# Editing a minibinder against a GAF domain-containing protein

The target is a GAF domain-containing protein, possibly just one domain of it.

Target sequence: MFDVNEVVGELQGLREEGYLSDALLRRAVRSIFSSEERFDWVGIYLLRSEENVLWLHNYLGDPTPHATIPVGEGVCGMAVANNENINVPDVTQNDNYLSCSPKVKSEMVVLIRGNDQIFGQIDIDSHQDAAFTDEDLAALEEVAEKLAEQMVQELTL

Starting binder, 64 residues: QSLRAEYLNSRPYYKDEDGEYIYNDDDDEDTLITLKEFEEIKAKGPSSIKEFLELLIKIKEEER

Predicted structure:
Amino acid sequence: MFDVNEVVGELQGLREEGYLSDALLRRAVRSIFSSEERFDWVGIYLLRSEENVLWLHNYLGDPTPHATIPVGEGVCGMAVANNENINVPDVTQNDNYLSCSPKVKSEMVVLIRGNDQIFGQIDIDSHQDAAFTDEDLAALEEVAEKLAEQMVQELTL
Amino acid sequence: QSLRAEYLNSRPYYKDEDGEYIYNDDDDEDTLITLKEFEEIKAKGPSSIKEFLELLIKIKEEER
Repeated sequence: MFDVNEVVGELQGLREEGYLSDALLRRAVRSIFSSEERFDWVGIYLLRSEENVLWLHNYLGDPTPHATIPVGEGVCGMAVANNENINVPDVTQNDNYLSCSPKVKSEMVVLIRGNDQIFGQIDIDSHQDAAFTDEDLAALEEVAEKLAEQMVQELTL
Repeated sequence: QSLRAEYLNSRPYYKDEDGEYIYNDDDDEDTLITLKEFEEIKAKGPSSIKEFLELLIKIKEEER
């Protein structure tokens, strides 16, 4: 079961060992992906604001054709455009859904935000309908907050 | 966002037999950058992400 305090603690431990955001982003994907069978694909996209494009940093699950996603396109691009998290309980009812796989039925996107900017997002697909709850959103927001904390610190590097 | 932050968040990719880019996260754990390593590479003044990653690989090999 997803234990948000354990995941956040692991991320903080990496920071205390001197690792930078690359390590945290990869650990977060691994921990989220392994926590629930319903999380069939987990990835992190990072926003390249000069290009207005999301770039895939790392993921677990089946390969995707979407290494880049323009802001405003797909669920991921709309989350950035509207500056809000998005839970799509049925992708067949979403006009913006970008298909990665015919097996995907629901998707959740949680923004990684800090210092009044969007760094990127956690993107999760499920082969189950309506796989994501408000509790999942709240837990993933805590993970995103810890990631953002490290990424804000890196703005000075 | 700063170019230094982009250097830090570079991702390893490889092409599979069909020419598709695939991320290989098993190898990436062995190349996770620390602040100390970042400052060392920064001091060498890389001019591109490619040069940055080449320096990181060299440093990681020296640390093994």

The site on the target includes a loop (Gly18, Tyr19, Leu20), a charged helix (Asp22, Arg26, Arg27, Arg30), a strand surface (Arg48, Trp55, Leu56, His57, Tyr59) and the chain's end (Glu154, Leu157). All structures and binding changes here are computed, not measured. Each variant is made from, and compared with, the best design so far, called the parent sequence.

## 1. I22Y+L35F

Binder Ile22, on the second strand, only grazes target Tyr59. Binder Leu35, in the second helix, lies against target Leu20 and Leu157 and shares a backbone hydrogen bond with Gly18.

Given I22Y+L35F, the binder is predicted to bind much as before, so the parent sequence stays. Tyr22 finds no steady partner, while Phe35 repeats leucine's contacts, suggesting that the extra bulk adds little.

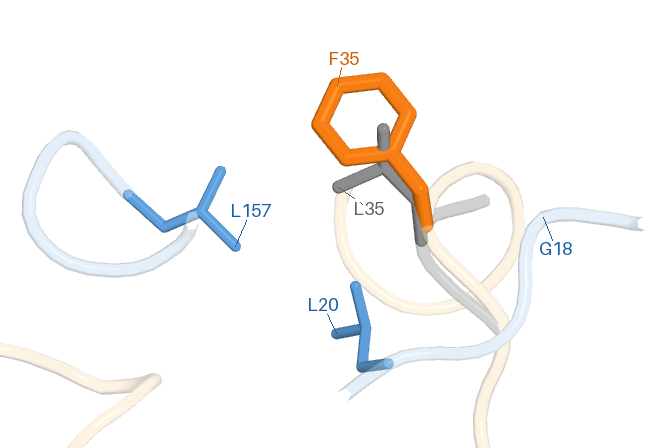
L35F beside target Gly18, Leu20 and Leu157, with the old side chain gray, the new one orange and target residues blue. Here and below, any dashes link polar atoms that lie close in one sampled model; a bond that most other predictions lack is treated as absent in the text.

## 2. L32I+I33W

In a binder loop, Leu32 rests on target Tyr19 and Ala23. Its neighbour Ile33 touches target Leu20 and pairs with it backbone to backbone.

The predicted effect of L32I+I33W on binding is a reduction, and both edits are dropped. The model cannot place this variant reliably, so there are no contacts to explain the loss.

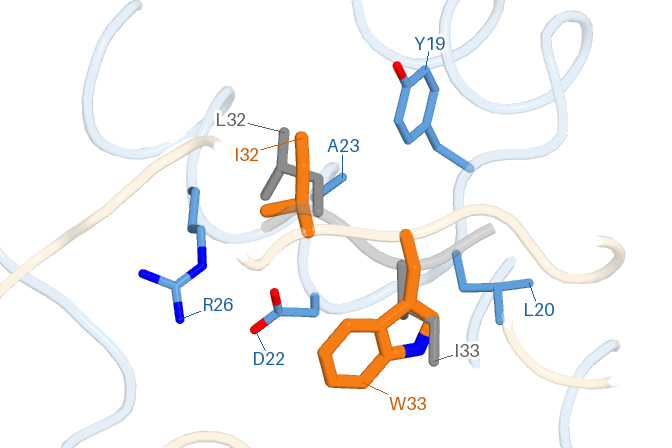
L32I+I33W with target Tyr19, Leu20 and Ala23.

## 3. N9E+P12S

Asn9 and Pro12 sit in the binder's first helix, neither in steady contact with the target.

According to the structural model, N9E+P12S greatly increases binding, and this becomes the parent sequence. Glu9 forms a salt bridge with target Arg48 and leans on Trp55. Ser12 meets target Trp55 and His57 and hydrogen-bonds to the backbone of Leu56 and His57. The pair probably anchors the helix to the target's strands, though each edit's share is unknown.

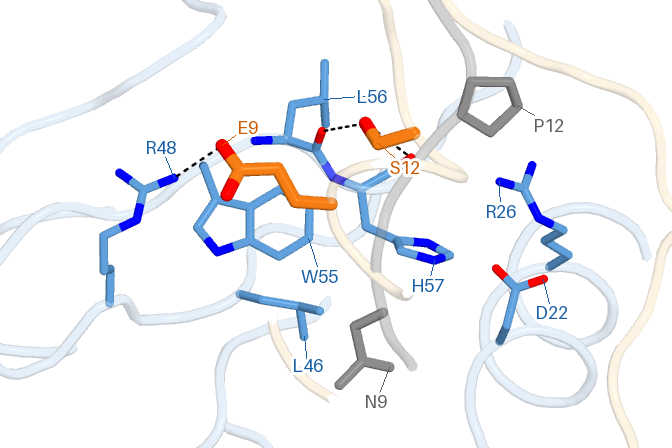
N9E+P12S with target Arg48, Trp55, Leu56 and His57.

## 4. R4Y

Binder Arg4, early in the first helix, now lies against target Glu154 and forms a salt bridge with it.

The R4Y variant is predicted to perform better than the parent sequence, and the edit is kept. Tyr4 nestles against target Leu20, Glu154 and Leu157, and hydrogen-bonds to Ser21 and to the backbone of Ser21 and Asp22. Tyrosine seems to suit this spot because its ring covers nonpolar surface while its hydroxyl reaches polar groups.

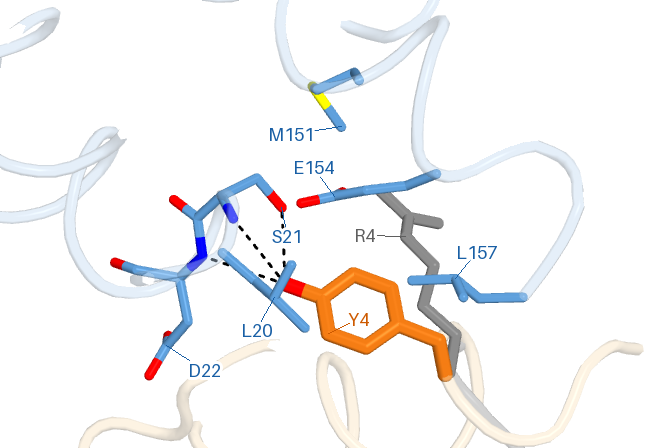
R4Y with target Leu20, Ser21, Asp22, Glu154 and Leu157.

## 5. Y4N+L8F

Binder Tyr4 spans target Leu20, Ser21 and the chain's end, while binder Leu8, a helical turn along, touches target Asp22.

With Y4N+L8F, the binder is expected to bind far worse, and the parent sequence stands. Asn4 merely brushes target Glu154 and Leu157, whereas Phe8 still meets target Asp22. Losing tyrosine's packing and hydrogen bonds is the likelier cause, although L8F may contribute.

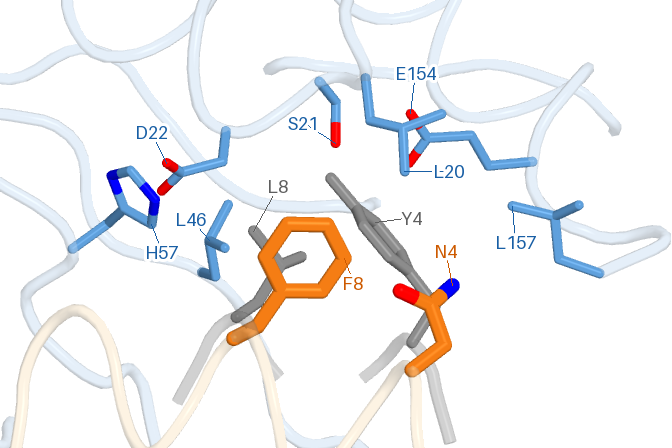
Y4N+L8F with target Leu20, Asp22, Glu154 and Leu157.

## 6. Y23F+L32F

Binder Tyr23, on the second strand, covers target Leu56 and Tyr59. Binder Leu32 touches target Tyr19, Asp22 and Ala23.

The computed effect of Y23F+L32F is about neutral, so neither edit is adopted. Phe23 keeps its partners and adds target Ala67, hinting that the hydroxyl is dispensable. Phe32 exchanges target Asp22 for Arg26.

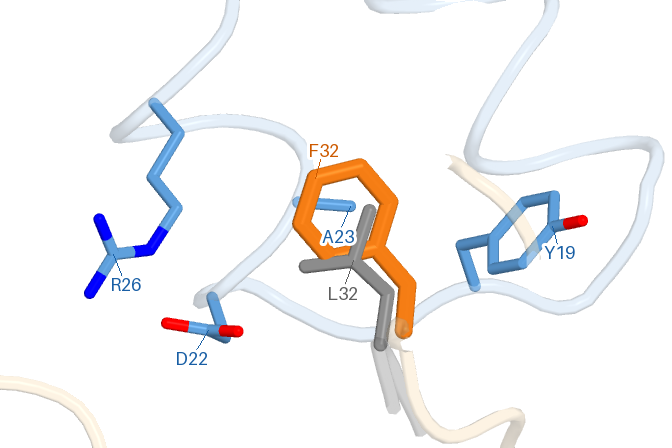
L32F with target Tyr19, Asp22, Ala23 and Arg26.

## 7. E29I+L32F

In the binder's loop, Glu29 forms a salt bridge with target Arg30, and Leu32 still meets target Tyr19, Asp22 and Ala23.

In the model, E29I+L32F increases binding, and both edits join the parent sequence. Ile29 and Phe32 both press on target Tyr19, and Phe32 also reaches target Ala23, Arg26 and Arg27. Binder Asp27 gains a salt bridge and a backbone hydrogen bond to target Arg27. Fuller nonpolar cover of Tyr19 may explain the gain. Variant 6 hints that L32F is not enough, but neither edit is tested alone.

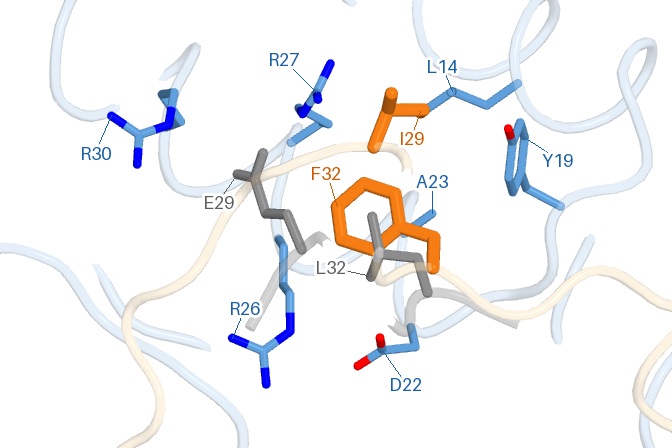
E29I+L32F with target Tyr19, Ala23, Arg26, Arg27 and Arg30.

## 8. S12N

Binder Ser12 touches target His57 and hydrogen-bonds to its backbone.

The S12N variant is predicted to perform worse than the parent sequence, so serine stays. Asn12 contacts target Leu56 and His57 but lacks the hydrogen bond, and binder Asp27 loses its bonds to target Arg27. Serine's short reach probably places a donor where the longer amide cannot.

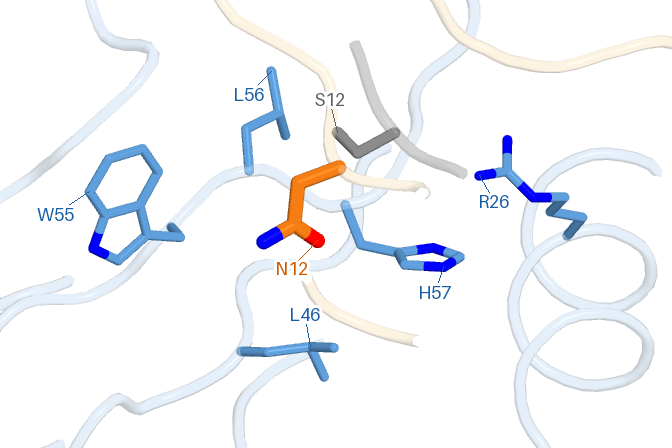
S12N with target Trp55, Leu56 and His57.

## 9. Y21D+F38L

Binder Tyr21, on the second strand, rests on target Ala67. Binder Phe38, in the second helix, lies against target Leu20 and Leu157.

If the binder is given Y21D+F38L, it is expected to bind worse, and the edits are discarded. Asp21 has no lasting contact. Leu38 keeps both partners, but binder Tyr4 loses target Leu157. Removing either ring could thin the nonpolar packing.

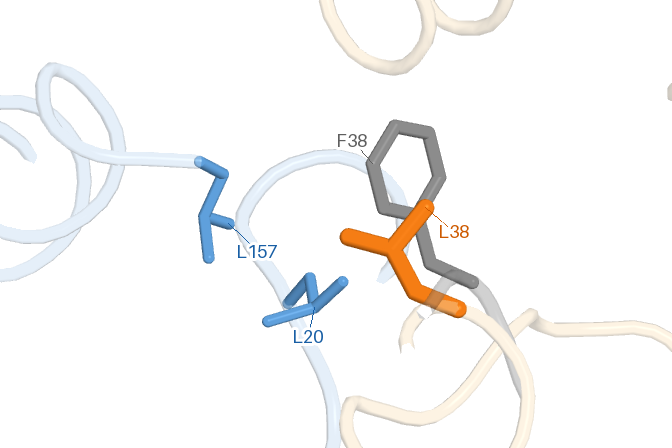
F38L with target Leu20 and Leu157.

## 10. S12P+I29E

Both edits restore starting residues. Binder Ser12 bonds to the backbone of target His57, and binder Ile29 touches target Tyr19.

The modelled effect on binding is a reduction, leaving the parent sequence in place. Pro12, which cannot donate a hydrogen bond, makes no steady contact. Glu29 forms a salt bridge with target Arg27 but sits near the like charge of target Glu17. Either change could account for the loss.

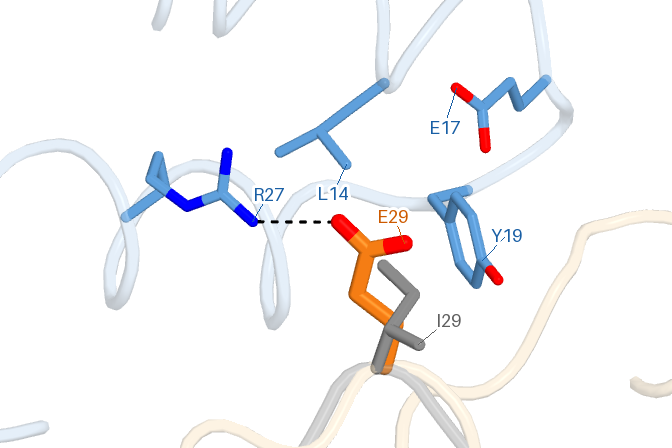
I29E with target Glu17, Tyr19 and Arg27.

## 11. E9R+I33Y

Binder Glu9 pairs with target Arg48 and touches Trp55. Binder Ile33 shares a backbone hydrogen bond with target Leu20.

According to the model, E9R+I33Y sharply decreases binding, and neither edit is kept. Arg9 still touches target Trp55 but brings its positive charge against Arg48. Tyr33 loses the backbone bond and only skims target Tyr19 and Leu20. Charge repulsion and a loosened loop are both plausible causes.

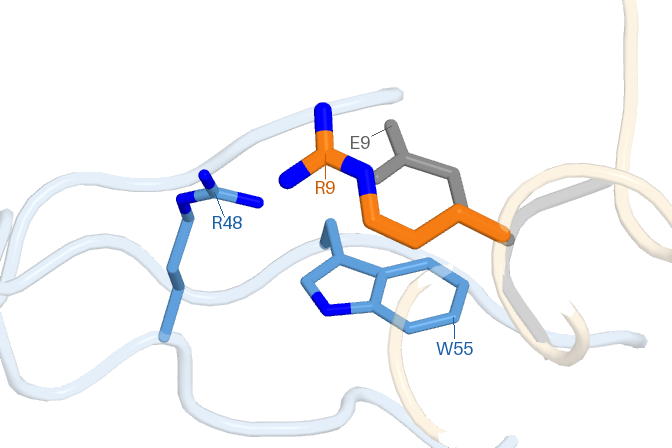
E9R with target Arg48 and Trp55.

## 12. T34Q

Thr34, in the binder's loop, sits against target Gly18 and Tyr19.

The T34Q variant is predicted to perform on par with the parent sequence, which is retained. Gln34 keeps those contacts and hydrogen-bonds to the backbone of target Glu17. That gain may be offset as binder Ile33 and Asp27 lose bonds to target Leu20 and Arg27, respectively.

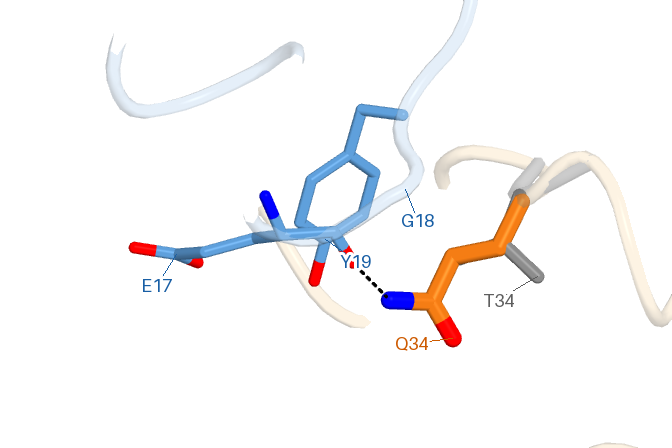
T34Q with target Glu17, Gly18 and Tyr19.

## 13. F32Q+L35Y

Binder Phe32 lies across target Tyr19, Ala23, Arg26 and Arg27. Binder Leu35 meets target Gly18, Leu20 and Leu157.

Given F32Q+L35Y, the binder is expected to bind about equally well, and the parent sequence holds. Gln32 touches target Tyr19, Asp22 and Ala23 and hydrogen-bonds to the Ala23 backbone, perhaps compensating for the missing ring. Tyr35 reproduces leucine's contacts.

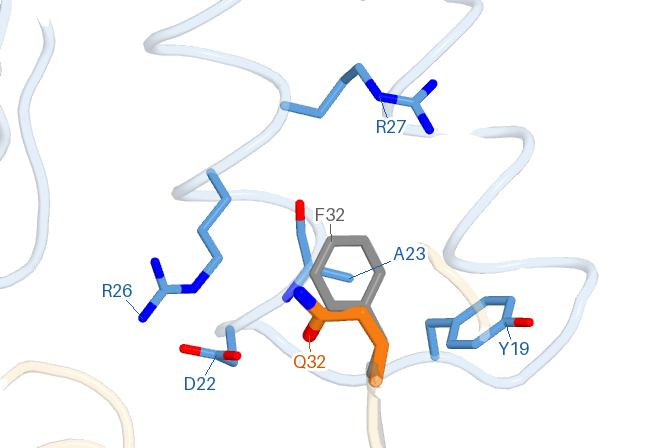
F32Q with target Tyr19, Asp22, Ala23, Arg26 and Arg27.

## 14. S47K

Ser47 lies in a binder loop with no steady hold on the target.

The predicted effect of S47K is essentially neutral, and it is not carried forward. Lys47 also finds no partner, which fits a position outside the interface.

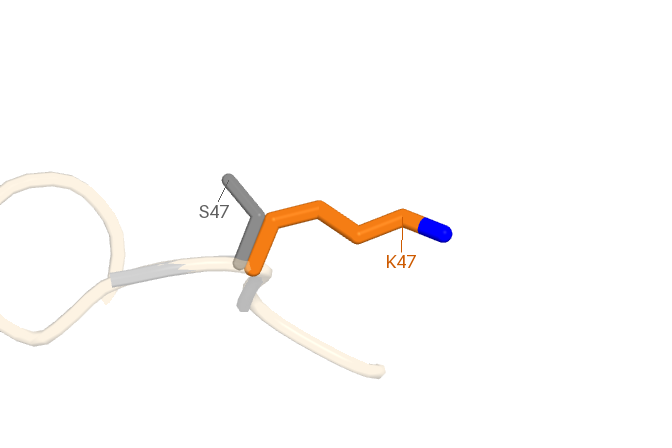
S47K, with no target residue near enough to draw.

## 15. Y7W+L35K

Binder Tyr7, in the first helix, just reaches target Asp22. Binder Leu35 touches target Leu20 and Leu157 and bonds to Gly18.

In the model, Y7W+L35K leaves binding largely unaffected, so the parent sequence remains. Trp7 settles against target Asp22. Lys35 loses target Leu157 but keeps Leu20 and the bond to Gly18. Position 35 may tolerate variety because that bond uses only backbone atoms.

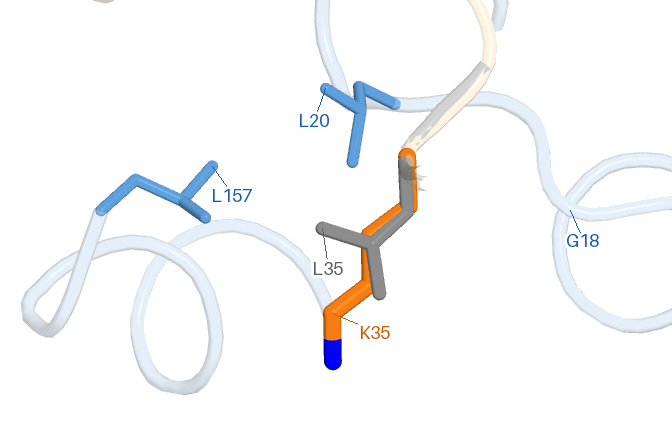
L35K with target Gly18, Leu20 and Leu157.

## 16. D27N

Asp27, in the binder's loop, forms salt bridges with target Arg27 and Arg30, and its backbone hydrogen-bonds to Arg27.

The D27N variant is predicted to roughly match the parent sequence and is not adopted. Asn27 gives up the salt bridges but keeps the backbone bond, adding hydrogen bonds to target Arg27 and the backbone of Arg26. These may substitute for the charge pairing.

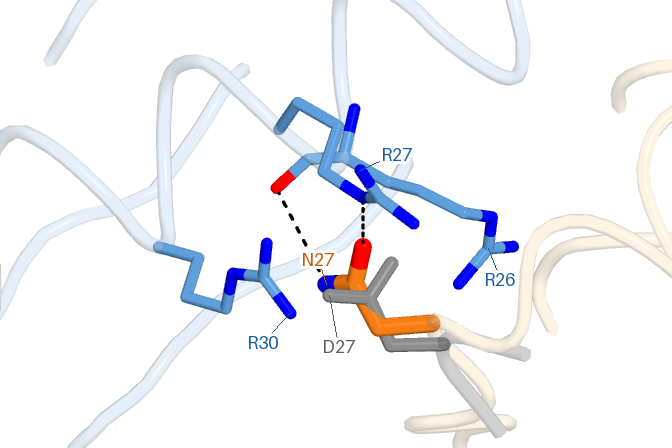
D27N with target Arg26, Arg27 and Arg30.

## What this target wants from a binder

The best design is variant 7, carrying R4Y+N9E+P12S+E29I+L32F. It is predicted to bind far better than the starting binder, with a confidently modelled interface.

Final sequence: QSLYAEYLESRSYYKDEDGEYIYNDDDDIDTFITLKEFEEIKAKGPSSIKEFLELLIKIKEEER

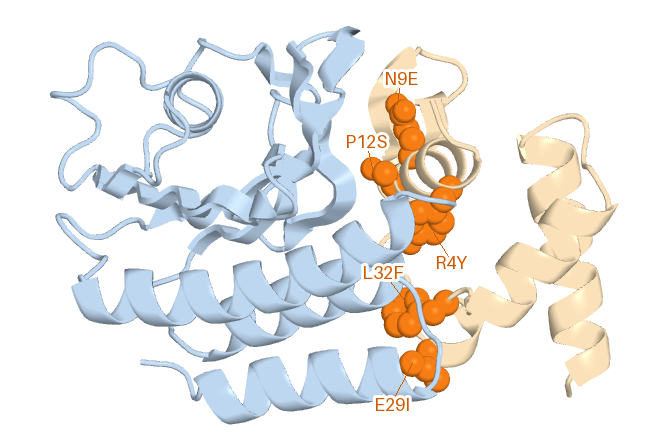
The whole final complex, with the target pale blue, the binder pale orange and side chains that differ from the start as orange spheres.

In the binder's first helix, the predictions favor tyrosine at position 4, packing against target Leu20 and Leu157 while bonding to Ser21, and a small serine at 12, bonding to the backbone of target His57. Single edits support both. They also favor glutamate at 9, opposite target Arg48, though that evidence comes from paired edits.

Along the binder's loop, they favor nonpolar cover of target Tyr19, as Ile29 and Phe32 provide together, with binder positions 33 and 35 pairing with the backbone of target Leu20 and Gly18. The rings of binder Tyr21 and Phe38 seem worth keeping. Binder positions 23, 27, 32, 34 and especially 35 accept alternatives with little predicted change.

The predictions disfavor asparagine at binder position 12. Less certainly, since these edits come in pairs, they also disfavor proline at 12, a short side chain at 4, positive charge at 9, glutamate at 29 and bulky aromatics at 33.